# Side-chain changes in a minibinder against a DUF6894 domain

A site that mixes nonpolar side chains with exposed charges asks a binder to bury hydrophobic surface without stranding polar groups away from water. The target here, a DUF6894 domain-containing protein from Alphaproteobacteria, posed this problem across a surface of helix, strand and loop residues.

Target sequence: MPHYHLNIYNGHGDTPDAEGRDFPDQAAAHEQAIAGIRSMLSEEALTGAIDLCGRIEIVADDGAIVAVVPFSDAVAIRSPHPPA

Starting binder, 81 residues: QNLSKEEEKERRRIINAINIAQMKVLMFKSEKGIDEKLLSKIELVIERIFSRLEKIGDKELEKKLTRIHEKFMKAIEAKNQ

Predicted complex (target, then binder):
Amino acid sequence: MPHYHLNIYNGHGDTPDAEGRDFPDQAAAHEQAIAGIRSMLSEEALTGAIDLCGRIEIVADDGAIVAVVPFSDAVAIRSPHPPA
Amino acid sequence: QNLSKEEEKERRRIINAINIAQMKVLMFKSEKGIDEKLLSKIELVIERIFSRLEKIGDKELEKKLTRIHEKFMKAIEAKNQ
Repeated sequence: MPHYHLNIYNGHGDTPDAEGRDFPDQAAAHEQAIAGIRSMLSEEALTGAIDLCGRIEIVADDGAIVAVVPFSDAVAIRSPHPPA
Repeated sequence: QNLSKEEEKERRRIINAINIAQMKVLMFKSEKGIDEKLLSKIELVIERIFSRLEKIGDKELEKKLTRIHEKFMKAIEAKNQ
């Protein structure tokens, strides 16, 4: 099973995943990244804000970035009016 | 109320540590059994963050960590049925 690190980059600085985890494949790691972003944004929303400035990088043990998952990929935002 | 530069830096590190704990709890929940290494690591990480929070007294971060801890405990209970 491939081993990946899901590193978080946001406005609070970098959050490296030092240990990583074994996944069945890259798609499973991507699904975990999506779920993680949704979990973080849902907790943030409890305080009245959602900050989509960020991403998770899926990194193999050799340091190769195999995918980049922006926070905006995890949620759909619908606005009644475009921002001014 | 007014945080020093050192307290602000510590607060940022605590926020990042909570994000790590959140991801680990989610990983633990998604597994079909109990990964005992991950369980022990989550317990340690959460305990250390609570200890660090006592020093800065941030009620909102304490509430957030408490909710994450509750999700973790519920996940353990669900796996032990």

The binder's first helix supplied most of the starting contacts, while its second and third helices formed salt bridges with target Glu19 and Glu43, respectively. All structures and effects on binding came from computation, not experiment. A script chose the binder changes, and each design was built from and compared with the incumbent, the best design up to that point.

## 1. N16H/Q22K

N16H/Q22K was predicted to weaken binding greatly, and the starting design remained the incumbent. Binder Asn16 had hydrogen-bonded to target Thr15 and the backbone of His12 and Asp14, while binder Gln22 had hydrogen-bonded to target Ser39. The variant could not be placed reliably, so the loss could not be traced to either change.

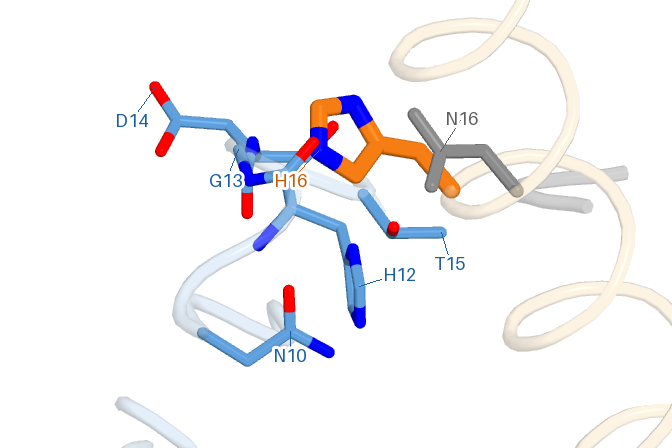
N16H near target His12, Asp14 and Thr15, with the old side chain in gray, the new one in orange and target residues in blue. These views use one predicted model apiece and draw its polar contacts as dashes; the discussion ignores those that don't recur across predictions.

## 2. Q22M/M27F

With Q22M/M27F the modelled interface improved, and both changes were carried forward. Binder Met22 gave up glutamine's hydrogen bonds and lay against target Ser39, Met40 and Glu43. Binder Phe27 kept methionine's contacts with target Arg21 and Gln32. Broader packing may have repaid the lost hydrogen bonds, although neither change was tested alone.

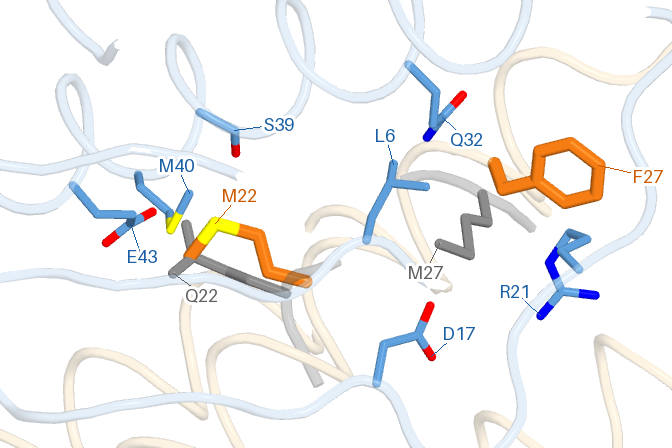
Q22M/M27F with target Arg21, Gln32, Ser39, Met40 and Glu43.

## 3. R12Q/M22L/F27W/R67Y

R12Q/M22L/F27W/R67Y underperformed severely in silico and was discarded. In the incumbent, binder Arg12 had hydrogen-bonded to the backbone of target His12, and binder Arg67 had paired with target Glu43. Tyrosine cannot form that salt bridge, and branched leucine or bulky tryptophan may have fitted poorly, but no dependable pose emerged to distinguish these explanations.

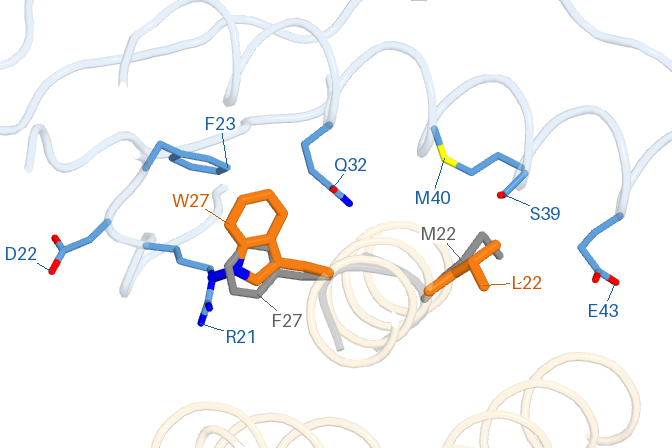
M22L/F27W beside target Arg21, Phe23, Gln32, Ser39 and Met40.

## 4. L26N/R67K

Predicted binding was much weaker after L26N/R67K, so the incumbent stood. Binder Leu26 had rested on target Ser39, and binder Arg67 had contacted target Leu46 as well as Glu43. The new binding geometry was uncertain. Lysine preserved the charge, suggesting that arginine's shape, leucine's nonpolar surface or both mattered.

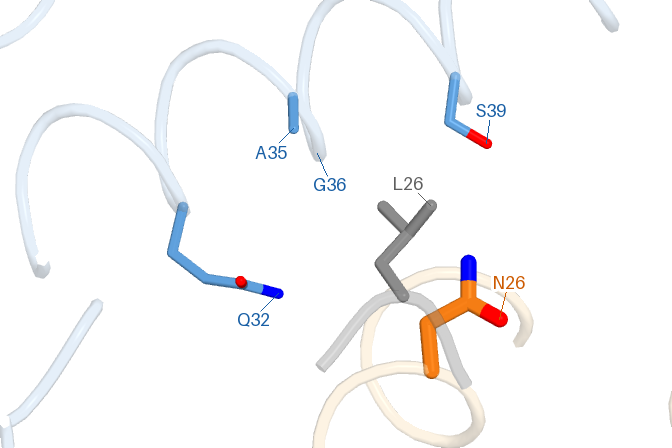
L26N opposite target Gln32, Ala35, Gly36 and Ser39.

## 5. L26Y/L38M

By the model, L26Y/L38M was less likely to bind, and it was set aside. Binder Leu26 had met target Ser39, whereas binder Leu38 had only grazed target Arg21. Tyrosine may have been too large to lie against the target helix, but without a trustworthy pose this remained conjecture.

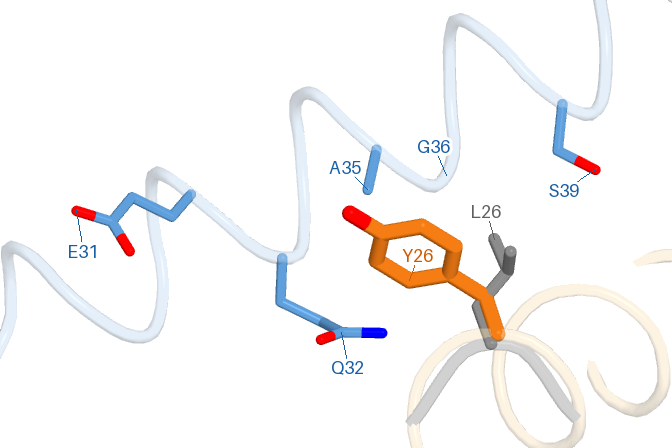
L26Y laid onto the earlier design's pose, near target Gln32, Ala35, Gly36 and Ser39.

## 6. I20M/K29A

I20M/K29A was predicted to strengthen binding and became the incumbent. Binder Met20 retained isoleucine's contacts with target Thr15 and Asp17 and also reached Ile8, while binder Met23 gained contact with target Ile56. Binder position 29 had no consistent partner before or after. Fuller coverage of the nonpolar strand residues was a plausible explanation, though a contribution from K29A could not be excluded.

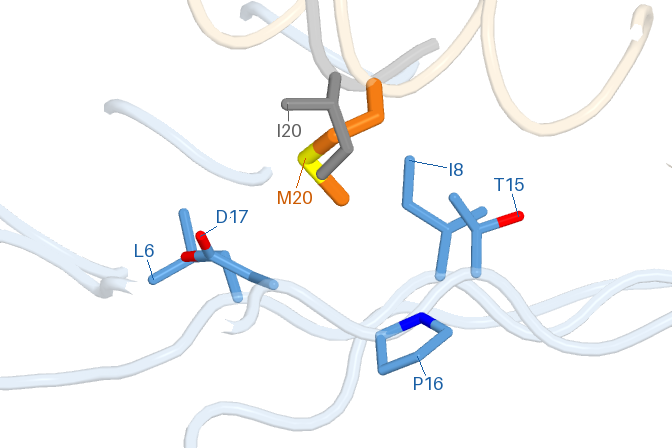
I20M with target Leu6, Ile8, Thr15 and Asp17.

## 7. F27M/L38F

F27M/L38F outperformed the incumbent in silico and replaced it. The restored binder Met27 touched target Leu6 in place of Phe23, keeping Arg21 and Gln32. Binder Phe38, like the leucine before it, lay against target Arg21, where an aromatic face could suit the flat, charged guanidinium group. The gain came despite a lost salt bridge between binder Lys24 and target Glu19.

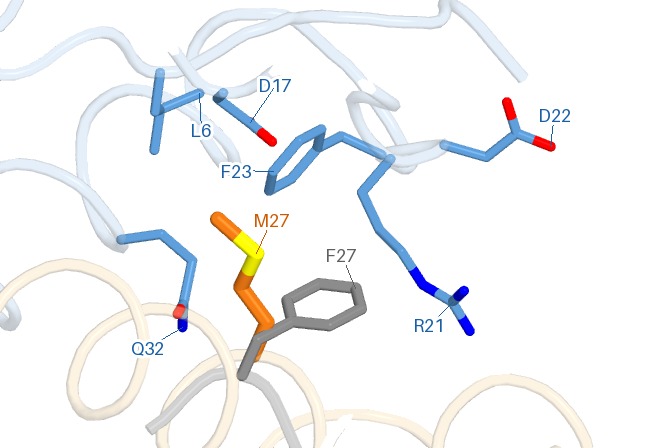
F27M among target Leu6, Arg21, Phe23 and Gln32.

## 8. R12K/N19R

The modelled interface deteriorated sharply with R12K/N19R, which was rejected. Binder Arg19 stayed against target Met40 and added a salt bridge to Glu44. However, binder Lys12 and Ile15 no longer held target His12, and binder Asn16 lost target Thr15. The new ion pair apparently could not offset this loosening along the target loop.

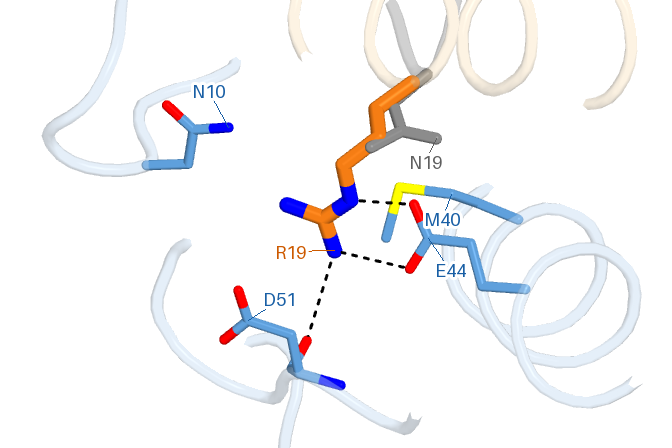
N19R near target Asn10, Met40 and Glu44, with the old binder laid onto the new pose.

## 9. N16E/M27R/D35Q/F38S

N16E/M27R/D35Q/F38S was far less likely to bind, by the model, and was dropped. Binder Met27, Asp35 and Phe38 had all engaged target Arg21, and binder Asn16 had hydrogen-bonded to the loop around target His12. No reliable placement was found. Adding a positive charge near target Arg21 while removing its acidic and aromatic partners was probably unfavorable.

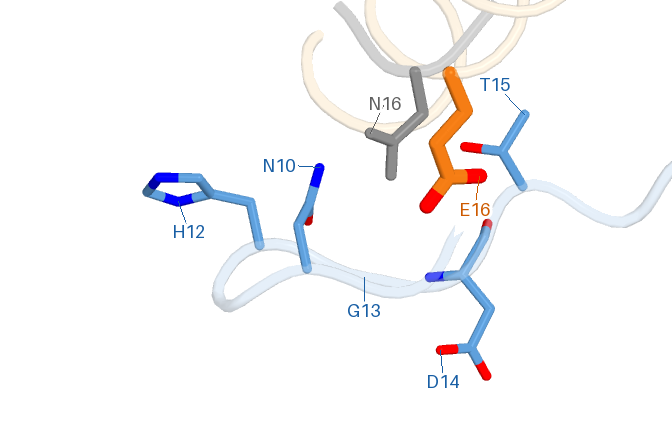
N16E beside target Asn10, His12, Gly13 and Thr15.

## 10. M22Q/L26N/F38L/K64R

M22Q/L26N/F38L/K64R gave much weaker predicted binding and was not kept. Binder Gln22 recovered hydrogen bonds to target Ser39 but lacked methionine's packing against Met40 and Glu43. The other changed positions kept their partners, while binder Asn16 lost its hydrogen bond to target Thr15. The result was consistent with a preference for nonpolar side chains opposite the target helix.

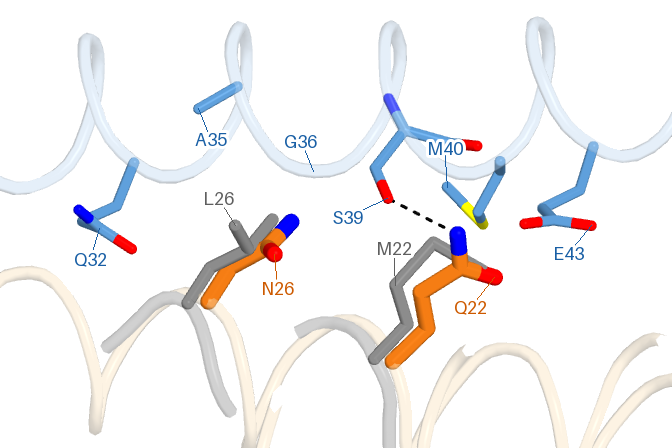
M22Q/L26N along target Ala35, Gly36, Ser39, Met40 and Glu43.

## 11. N19I/M27Q

N19I/M27Q was predicted to weaken binding substantially, leaving the incumbent in place. Binder Asn19 had contacted target Met40, and binder Met27 had reached target Leu6, Arg21 and Gln32. A polar amide near Leu6 or a branched side chain against Met40 could have been costly, but the variant's pose was too uncertain to tell.

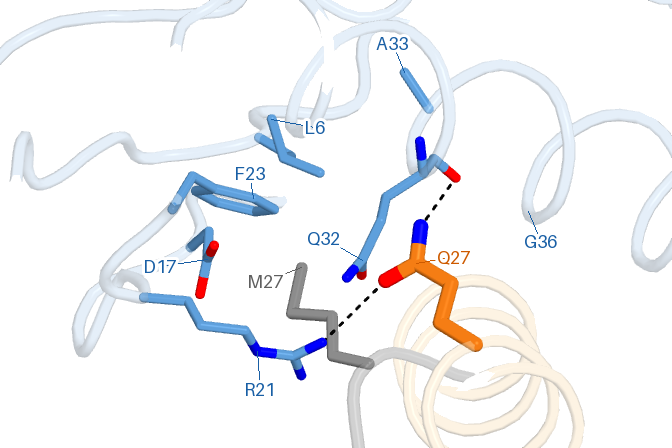
M27Q with target Leu6, Arg21, Phe23 and Gln32.

## 12. M22K/R67A

In silico, M22K/R67A underperformed by a wide margin and was discarded. Binder Lys22 took over the salt bridge to target Glu43 at the expense of methionine's packing, and binder Ala67 made no lasting contact. The binder shifted, and its Ile15 and Asn16 lost contacts with target His12. Supplying the charge from another position thus appeared a poor substitute for the earlier arrangement.

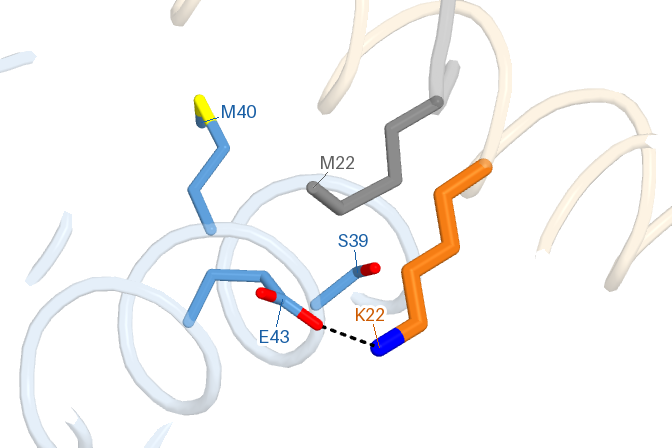
M22K facing target Ser39, Met40 and Glu43.

## 13. N19A/L26H/E31R/E60A

After N19A/L26H/E31R/E60A, the modelled interface deteriorated greatly, and the incumbent was retained. Binder Glu31 had formed a salt bridge with target Arg21. Binder Arg31 instead brought a like charge close, a probable penalty despite its hydrogen bond to the backbone of target Asp22. Binder Ala19 still touched target Met40 and binder His26 met target Ala35, but binder Met27 lost target Leu6.

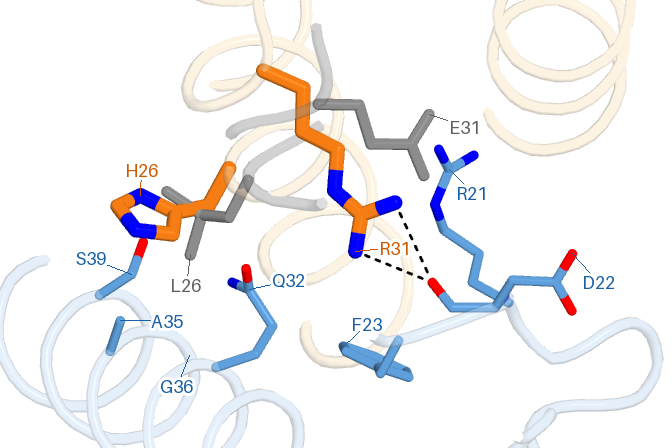
L26H/E31R near target Arg21, Asp22, Ala35 and Ser39.

## 14. I15Y/E31Y/K41Y/K64Y

Predicted binding was weaker with I15Y/E31Y/K41Y/K64Y, and none of these changes was kept. Each tyrosine lay against its predecessor's partner: target His12, Arg21, Glu19 and Glu43, respectively. The salt bridges from binder positions 31 and 41 disappeared, and binder Met22 lost target Met40. Aromatic packing seemed insufficient to replace charge pairing.

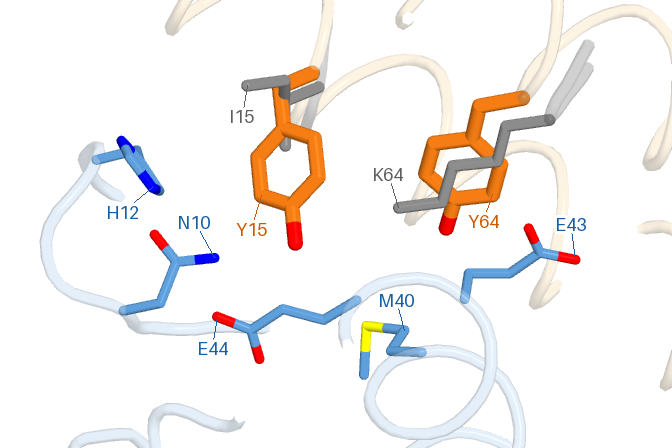
I15Y/K64Y with target His12, Met40 and Glu43.

## 15. N19D/K32E/G33K/K64R

N19D/K32E/G33K/K64R was more likely to bind, by the model, and became the incumbent. Binder Asp19 and Arg64 kept the existing contacts with target Met40 and Glu43, respectively, and binder loop positions 32 and 33 remained without stable partners. Binder Asn16 lost its packing against target His12 and its hydrogen bond to Thr15. The contacts did not explain the improvement.

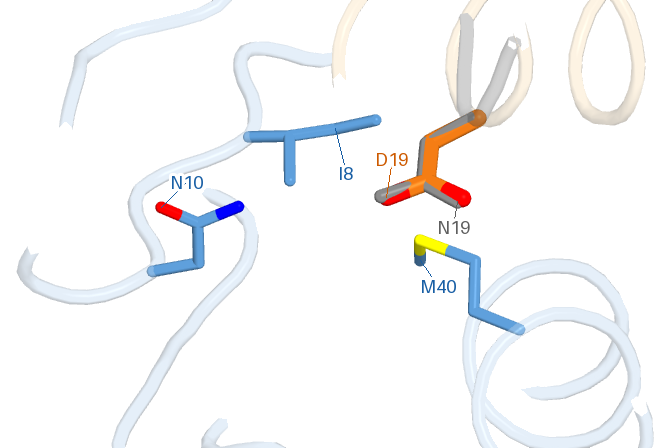
N19D near target Ile8, Asn10 and Met40.

## 16. Q1N/I14L

Q1N/I14L left predicted binding essentially unchanged and was not adopted. Both changes were conservative, and neither binder position engaged the target consistently before or after.

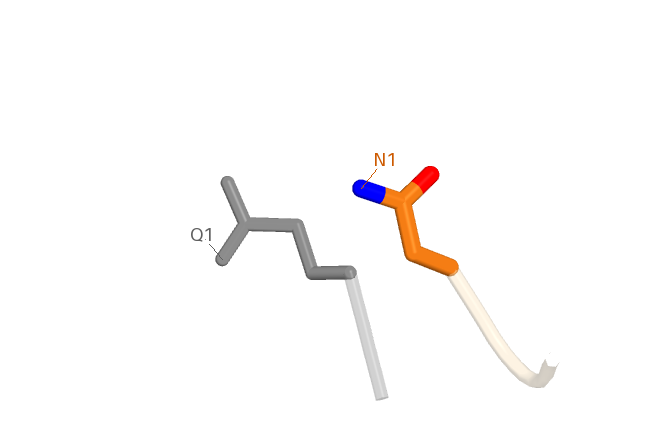
Q1N, with no target residue close enough to be drawn.

## 17. E6A/E62L

E6A/E62L performed about as well as the incumbent in silico and did not replace it. Neither the binder glutamates nor their replacements made persistent target contacts, which may explain why removing these charges mattered little.

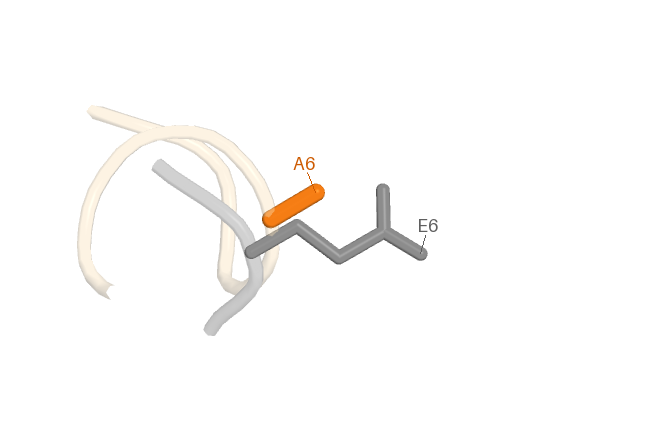
E6A, with no target residue within drawing range.

## The best design and the site's preferences

Design 15 was the best overall, with a confidently modelled interface and much stronger predicted binding than the start. It carried N19D/I20M/Q22M/K29A/K32E/G33K/L38F/K64R.

Final sequence: QNLSKEEEKERRRIINAIDMAMMKVLMFASEEKIDEKFLSKIELVIERIFSRLEKIGDKELEKRLTRIHEKFMKAIEAKNQ

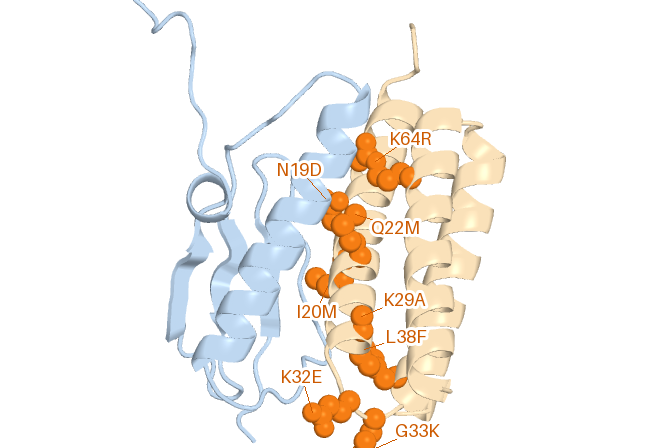
The final complex, with the target in pale blue, the binder in pale orange and side chains that differ from the start as orange spheres.

Because changes came in groups, preferences at single positions remained inferences. The predictions favored a flexible, nonpolar face on the binder's first helix: Met20 against target Ile8, Met22 against target Ser39, Met23 against target Leu6 and Ile56, Leu26 against target Ala35, and Met27 against target Leu6 and Phe23. Phenylalanine was also accommodated at binder position 27.

Around this core, they favored complementary charges, with binder Glu31 and Asp35, accompanied by aromatic Phe38, at target Arg21, and binder Lys24, Lys41 and Arg67 at target Asp17, Glu19 and Glu43, respectively. A short polar residue, asparagine or aspartate, suited binder position 19. Binder Arg12 and Asn16 persisted against the target loop, although their hydrogen bonds did not.

The predictions argued against lysine or leucine at binder position 22, polar or bulky aromatic residues at 26, and arginine, glutamine or tryptophan at 27. They also disfavored designs that replaced binder Glu31 or Arg67, or that gained a salt bridge while giving up established packing.